Substitutions in a minibinder against a flavin reductase like domain-containing protein

The target is a flavin reductase like domain-containing protein from Burkholderiaceae.

Target sequence: MLETVSEADFKSAMKNLAAGVTLITSVADAQRGGMTATAVCSLSAAPAQLVICVNRQNSTHQMIVASRRFCVNVLSAQQSEVAQRFANHLVRAERFESGRWSTLKTGAPVLMDALVAFDCELGEAIESGTHSIFVGRVVDVHAVEQSAPLLYYRSGYAGISAHN

Starting binder sequence: MEDIEKFLDGLSYEEALKFGMNFAKTTKEKIKAGLLSKEELRELYEINYRMAKWFGEKYGIPNIHGWDNYYQILMSLFEDLFDAFMEALKQ

Predicted structure:
């Protein structure tokens, strides 16, 4: 088996892969939590599924495992402040003090002005090293009409030019 | 330490992580043992908050991908400490 590249080489190479910025949110035992994340991709359309990768040391990981529900909140370009707040891992209640939070079908917190929110039930979960791969069965969606996405690229927040 | 941010600014990333982890573990033990007055609890809560904010502002975005396990451990320790402070201050 060949050796993997160094951590430094991996991180340096991966910064060239532009990613949408999301909040992954969950609820367990009436306590809300969440994290800023970029490790999200589609899996299939039929059934409607996506994948997230979550560090097992992040408290959101154990919330997802316990409750078997999460929401992927895709952020708009105007939402870098909430992205920073969830990346800072401050007091859980403070993370939710601003923004319009609600729920859809699962009870996971949903940011109602996010570009799009994917409300998920947890399907398969696979542990791999420091992370788990979670398959989310998308049971509801909520989208706003028009906004540019918040991107992460080359170690900073980025955006796209608005069309028309 | 009245200016924790300037102290942390002088540390390498690894030194700052080690300092934060030691602070969080030691303080949690003191809270569990009932050794802190309400005034001391509030002071240490403020220090914990300022350190968590400093780490998040400096290293949160570089760690947005969730790859750095030590960063994740430290942030989870700060979260646990916030919970411990809130419980202790209710008494």

All structures and effects described here come from computation, not from experiment.

Problem. Binder P62, in helix 3, only grazes target Y152. What does P62E do?

Solution. Predicted affinity is essentially unchanged, and the starting design remains the current lead. The glutamate also just grazes target Y152, while binder I61 loses its packing against target Q84. Position 62 probably contributes little directly.

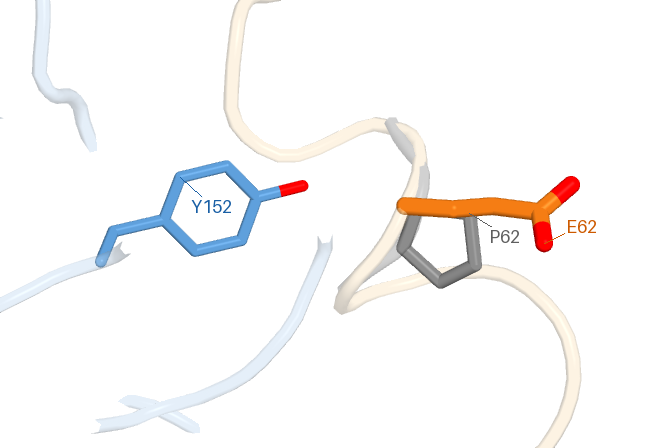
P62E beside target Y152, with the old side chain in gray, the new one in orange and target residues in blue. Only one of the repeated predictions is pictured each time, with dashes for its possible hydrogen bonds; the text counts only contacts that most of the models share.

Problem. Binder I61, in helix 3, rests against target Q84, Y152 and Y157, with a backbone hydrogen bond to Y152. Binder P62 skims target Y152, and N69 in helix 4 leans on target T130. How does I61Q/P62E/N69S fare?

Solution. This candidate is a better predicted binder and becomes the current lead. Q61 keeps the tyrosine contacts and hydrogen bonds to the backbone of target S155, while S69 bonds to target N55. Binder I64 gains target Y157 and S76 reaches the backbone of target S59, although G56 loses its backbone bond to target Q84. The new hydrogen bonds may explain the gain, but no single substitution can be credited.

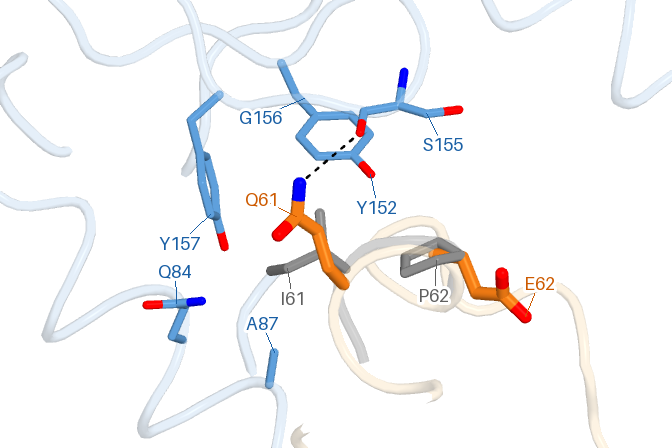
I61Q and P62E near target Q84, Y152, S155 and Y157.

Problem. Binder I64, in the loop between helices 3 and 4, nestles among target V21, T36, T38, Y152 and Y157. What follows from I64P?

Solution. Predicted affinity holds about level, and the substitution is not kept. Proline retains packing with target T36 and Y152 and hydrogen bonds through its backbone to T38. Binder E62 gains a salt bridge to target K11, and N63 bonds to the backbone of target A87. These polar gains plausibly offset packing lost at binder positions 49, 61 and 64.

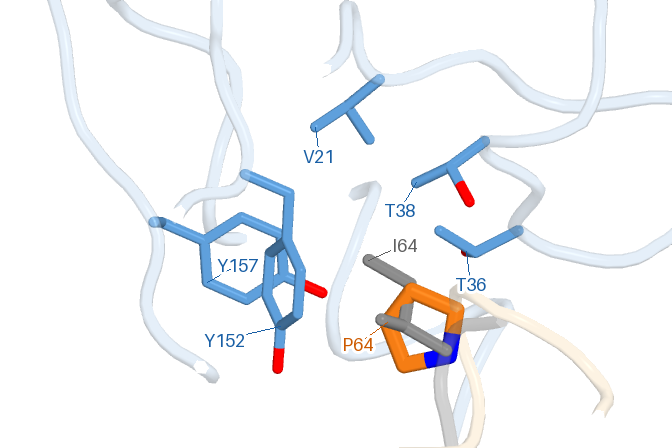
I64P among target V21, T36, T38, Y152 and Y157.

Problem. Binder Y49, in helix 3, lies against target V91 and E94 and hydrogen bonds to the latter. Binder Q61 and I64 both contact target Y152 and Y157. What happens with Y49R/Q61G/I64A?

Solution. Predicted affinity falls sharply, and the candidate cannot be placed reliably on the target. Glycine and alanine remove much of the surface facing the two tyrosines, while arginine replaces a packed ring. Combined loss of packing is a likely cause.

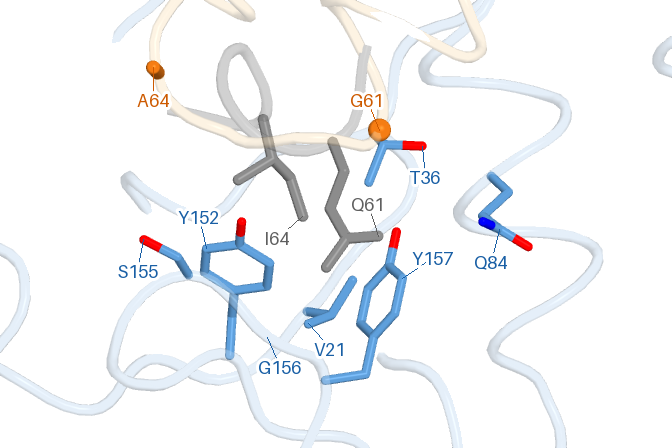
I64A and Q61G laid onto the earlier design's pose, near target V21, T36, Y152 and Y157.

Problem. Binder W67, in the loop, lies against target F10, K11 and M14. Binder Q61 and S69 hydrogen bond to target S155 and N55, respectively, while K25 in helix 2 has no lasting contact. How does K25E/Q61I/W67D/S69N compare with the current lead?

Solution. It is a poorer predicted binder. D67 only brushes the patch that tryptophan covered, and binder I64 loses its packing with target V21 and T38. I61 still meets the target tyrosines, and N69 still bonds to target N55. A small, charged aspartate probably suits phenylalanine and methionine poorly, although the reversions at 61 and 69 may also contribute.

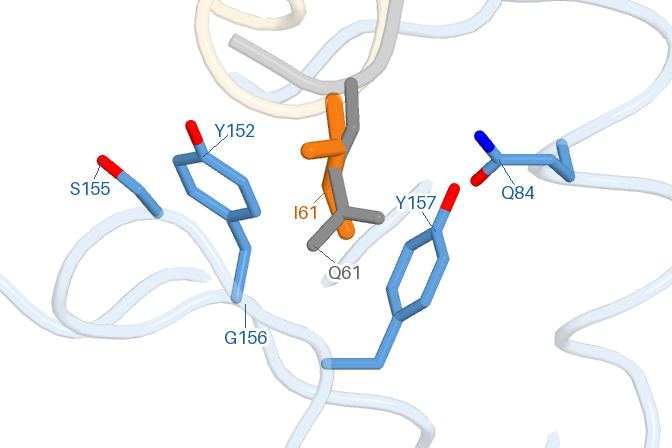
Q61I beside target Y152, S155, G156 and Y157.

Problem. Binder E79, in helix 4, forms salt bridges with target R92 and R95 and hydrogen bonds with S59 and H89. Binder Q61 meets the target tyrosines and S155, and W67 covers target F10, K11 and M14. What is the effect of Q61E/W67F/E79D?

Solution. Predicted affinity falls. E61 loses the bond to target S155, F67 no longer reaches target M14, and D79 keeps both salt bridges but loses the bond to target H89. Shorter reach at 67 and 79 may matter even though their chemistry is conserved.

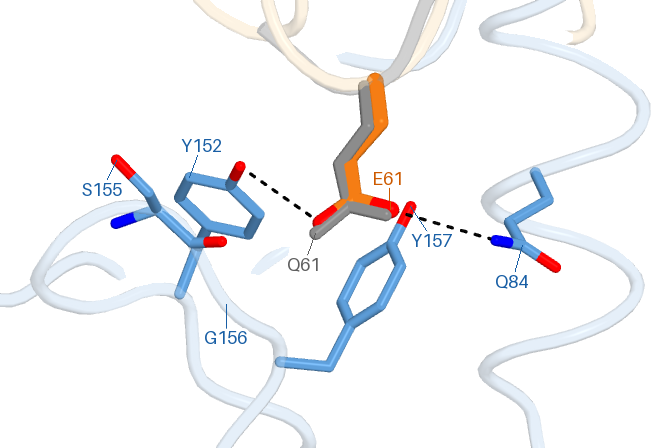
Q61E near target Q84, Y152, S155 and Y157.

Problem. Binder H65, in the loop, hydrogen bonds to target T38 and sits against both T38 and Y152. What does H65E do?

Solution. The candidate is a much poorer predicted binder, with no dependable bound arrangement. This single substitution suggests that a flexible carboxylate cannot replace a ring that supplies both packing and a hydrogen bond.

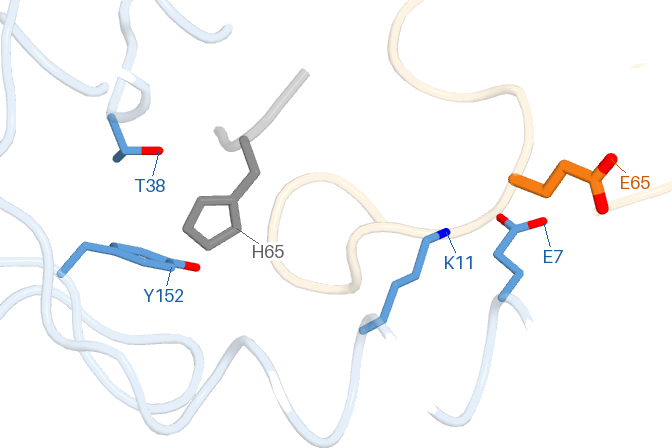
H65E laid onto the earlier design's pose, with target E7, K11, T38 and Y152.

Problem. Binder A52, in helix 3, lightly contacts target N88 and L90. In the binder loop, H65 bonds to target T38 and W67 covers the patch around target F10. How does A52P/H65I/W67E fare?

Solution. Predicted affinity falls steeply, and the modelled complex is too uncertain to show new contacts. Proline may disrupt the helix, isoleucine lacks histidine's hydrogen bonding groups, and glutamate brings charge to a largely nonpolar patch. Any of these could be responsible.

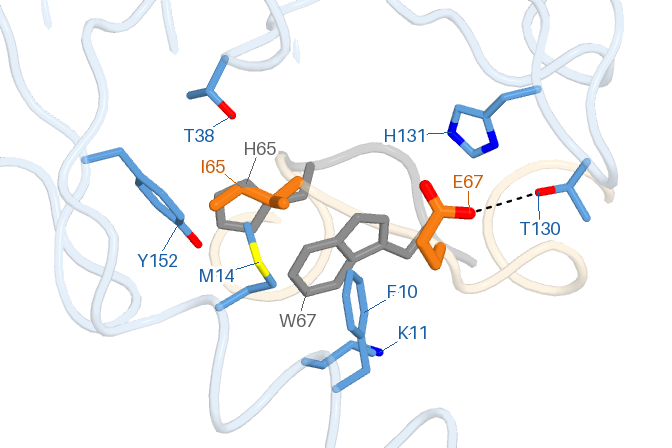
W67E and H65I with target F10, K11, M14, T38 and Y152.

Problem. The backbone of binder loop residue G66 hydrogen bonds to target N55 and H131. Binder E62 grazes target Y152, and Y71 in helix 4 skims target A87 and N88. What comes of E62Q/G66Y/Y71L?

Solution. The result is a poorer predicted binder. Neither Y66 nor L71 holds a contact, and Q62 stays peripheral. Binder W67 loses its packing with target K11, while D68 pairs with that lysine but also nears the like charge of target E7. A bulky residue at 66 probably displaces the loop, though its effect is not isolated.

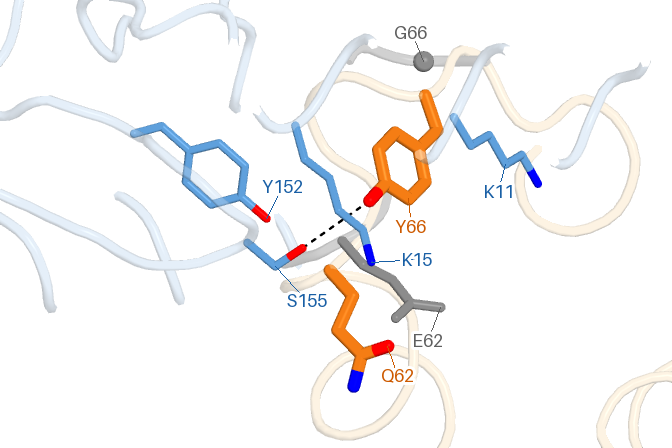
G66Y and E62Q near target K11, K15, Y152 and S155, with the old binder laid onto the new pose.

Problem. Binder Q72, in helix 4, lies along target N55, Q57 and N58, hydrogen bonding to N58. Binder E79 pairs with target R92 and R95, while K53 and E62 lightly touch target L90 and Y152, respectively. What does K53I/E62M/Q72H/E79Y do?

Solution. Predicted affinity falls a long way, and no trustworthy placement emerges. Tyrosine cannot form the salt bridges at 79, and histidine may fit the polar site at 72 less well, but the effects cannot be separated.

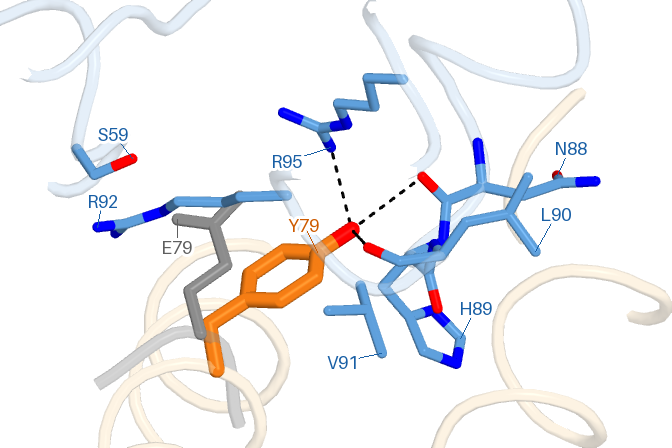
E79Y with target S59, H89, R92 and R95.

Problem. Binder E79 engages target S59, H89, R92 and R95. What happens with E79I alone?

Solution. This candidate is a poorer predicted binder. Isoleucine makes only glancing contact with those residues, without the hydrogen bonds or salt bridges. The target's paired arginines appear to favor a negative charge here.

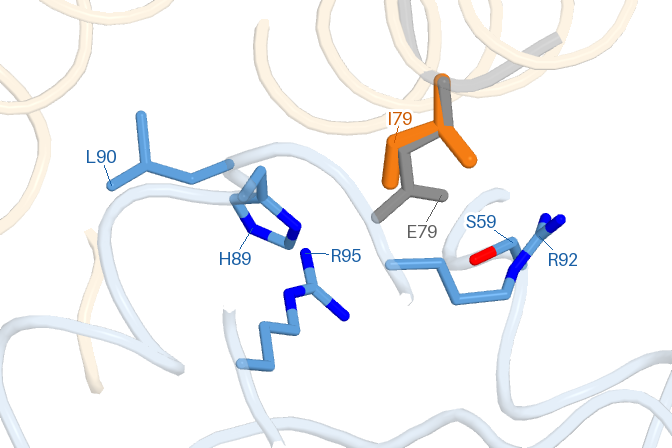
E79I facing target S59, H89, L90, R92 and R95.

Problem. Binder Y49 hydrogen bonds to target E94, K53 brushes target L90, I64 fills the site around target V21 and Y152, and D80 forms a salt bridge with target R92. How does Y49F/K53Q/I64L/D80T compare?

Solution. It is a far poorer predicted binder, and its position on the target is unresolved. Losing the hydroxyl at 49 and the charge at 80, along with altered branching at 64, may add up to a large cost.

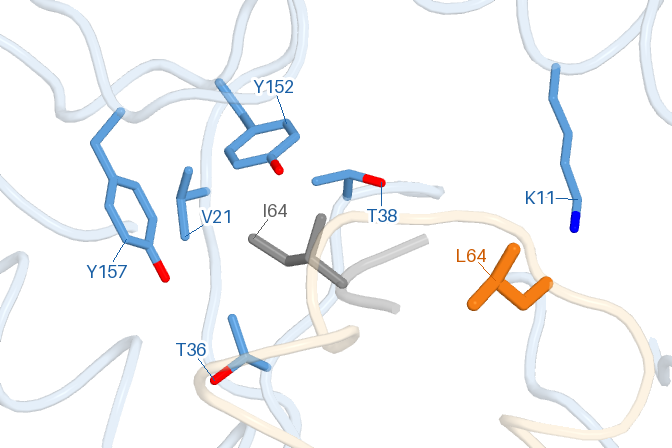
I64L laid onto the earlier design's pose, among target V21, T36, T38, Y152 and Y157.

Problem. Binder D83, in helix 4, hydrogen bonds to target Q31 and pairs with target R92. Binder Q61 and Q72 bond to target S155 and N58, respectively, and Y45 grazes target V91. What follows from Y45N/Q61L/Q72L/D83A?

Solution. Predicted affinity falls greatly. Both leucines still lie against the target but lose the side-chain hydrogen bonds, and N45 and A83 make no persistent contact. Binder S76 also loses its bonds to the target backbone. Nonpolar packing seems unable to make up for this polar network.

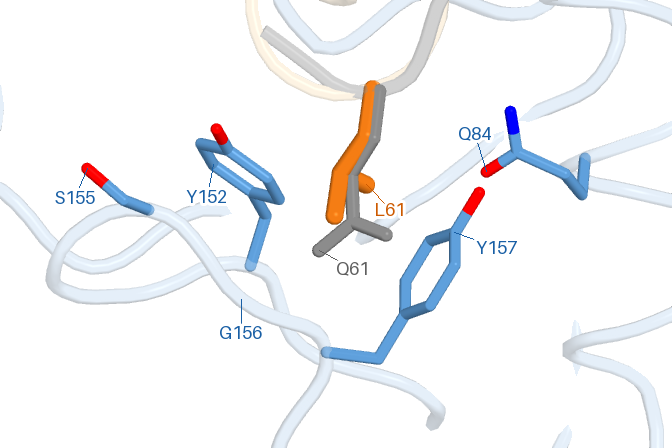
Q61L beside target Q84, Y152, S155 and Y157.

Problem. Binder G56, in helix 3, makes only faint contact with target N88. What is the effect of G56V?

Solution. The candidate is a much poorer predicted binder and has no reliable docked structure. The faint contact does not explain this. A branched side chain may crowd the target or the binder's own fold.

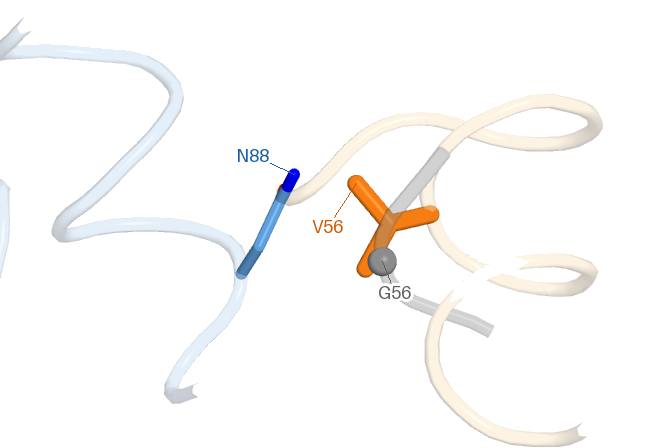
G56V laid onto the earlier design's pose, beside target N88.

Problem. Binder D68, in the loop just before helix 4, skims target N55. How does D68Y fare?

Solution. Predicted affinity falls sharply, leaving the binding arrangement uncertain. Direct contacts offer little explanation. Aspartate often caps the start of a helix, so it may help to shape this part of the binder.

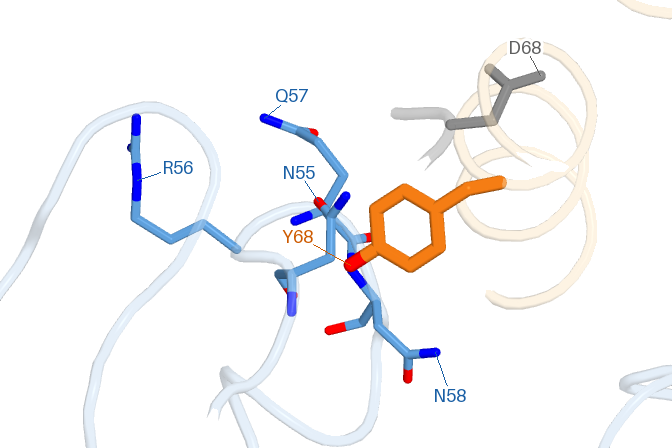
D68Y laid onto the earlier design's pose, near target N55, R56, Q57 and N58.

Problem. Binder Q72 rests against target N55, Q57 and N58 and hydrogen bonds to N58. What does Q72E do?

Solution. Predicted affinity rises, and this candidate becomes the current lead. E72 keeps the same contacts, while binder Q61 gains a hydrogen bond to target Y157. The local contacts do not account for the gain, but glutamate may add favorable electrostatics while preserving glutamine's shape.

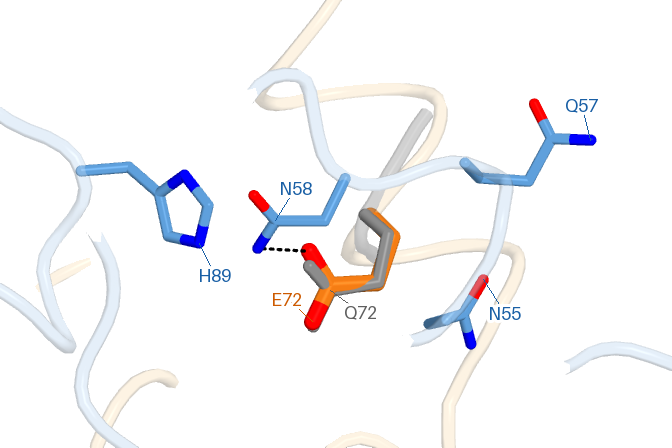
Q72E with target N55, Q57, N58 and H89.

Problem. In binder helix 4, I73 leans on target Q57 and S76 hydrogen bonds to that residue's backbone. Binder E2 and E14 have no regular partner on the target. What comes of E2K/E14K/I73K/S76T?

Solution. It is a better predicted binder and takes over as the current lead. K73 still contacts target Q57, while T76 bonds to the backbones of target Q57 and S59 and rests against S59. Binder D83 regains a hydrogen bond to target Q31. Threonine's extra methyl group may improve the fit, although the three new lysines could also contribute.

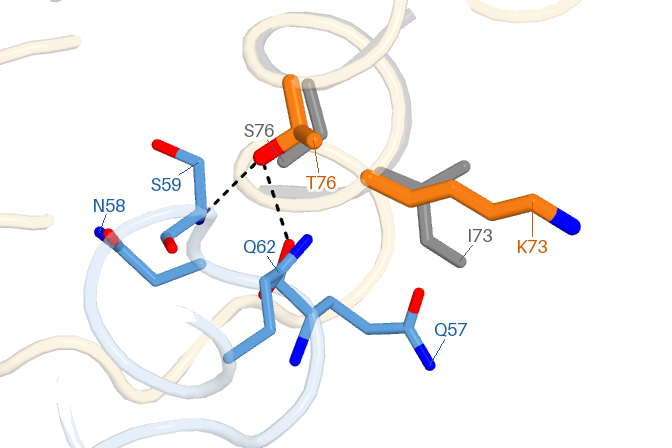
S76T and I73K near target Q57, N58, S59 and Q62.

The best design overall carries E2K/E14K/I61Q/P62E/N69S/Q72E/I73K/S76T and is a far better predicted binder than the start.

Final binder sequence: MKDIEKFLDGLSYKEALKFGMNFAKTTKEKIKAGLLSKEELRELYEINYRMAKWFGEKYGQENIHGWDSYYEKLMTLFEDLFDAFMEALKQ

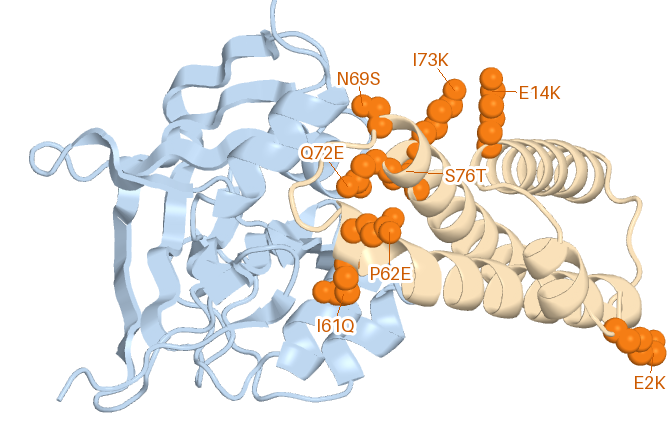
The whole final complex, with the target pale blue, the binder pale orange and side chains that differ from the start as orange spheres.

The predictions favor a closely fitted binder loop: I64 against target T36, T38 and the two tyrosines, H65 bonded to target T38, glycine at 66 offering its backbone to target N55 and H131, and a large aromatic, W67, over target F10, K11 and M14. Proline is tolerated at 64. In helix 3, the favored design has Y49 against target V91 and E94, and a glutamine at 61 that both packs and hydrogen bonds.

Along binder helix 4, the predictions favor polar side chains: hydroxyls at 69 and 76 and glutamate at 72 for the target stretch from N55 to S59, then acids at 79 and 83 for the site around target R92. They argue against an acid at 65, valine at 56, tyrosine at 68 and isoleucine at 79. Less directly, the combined substitutions warn against shrinking W67, enlarging G66 or trading the binder's hydrogen bonding side chains for nonpolar ones.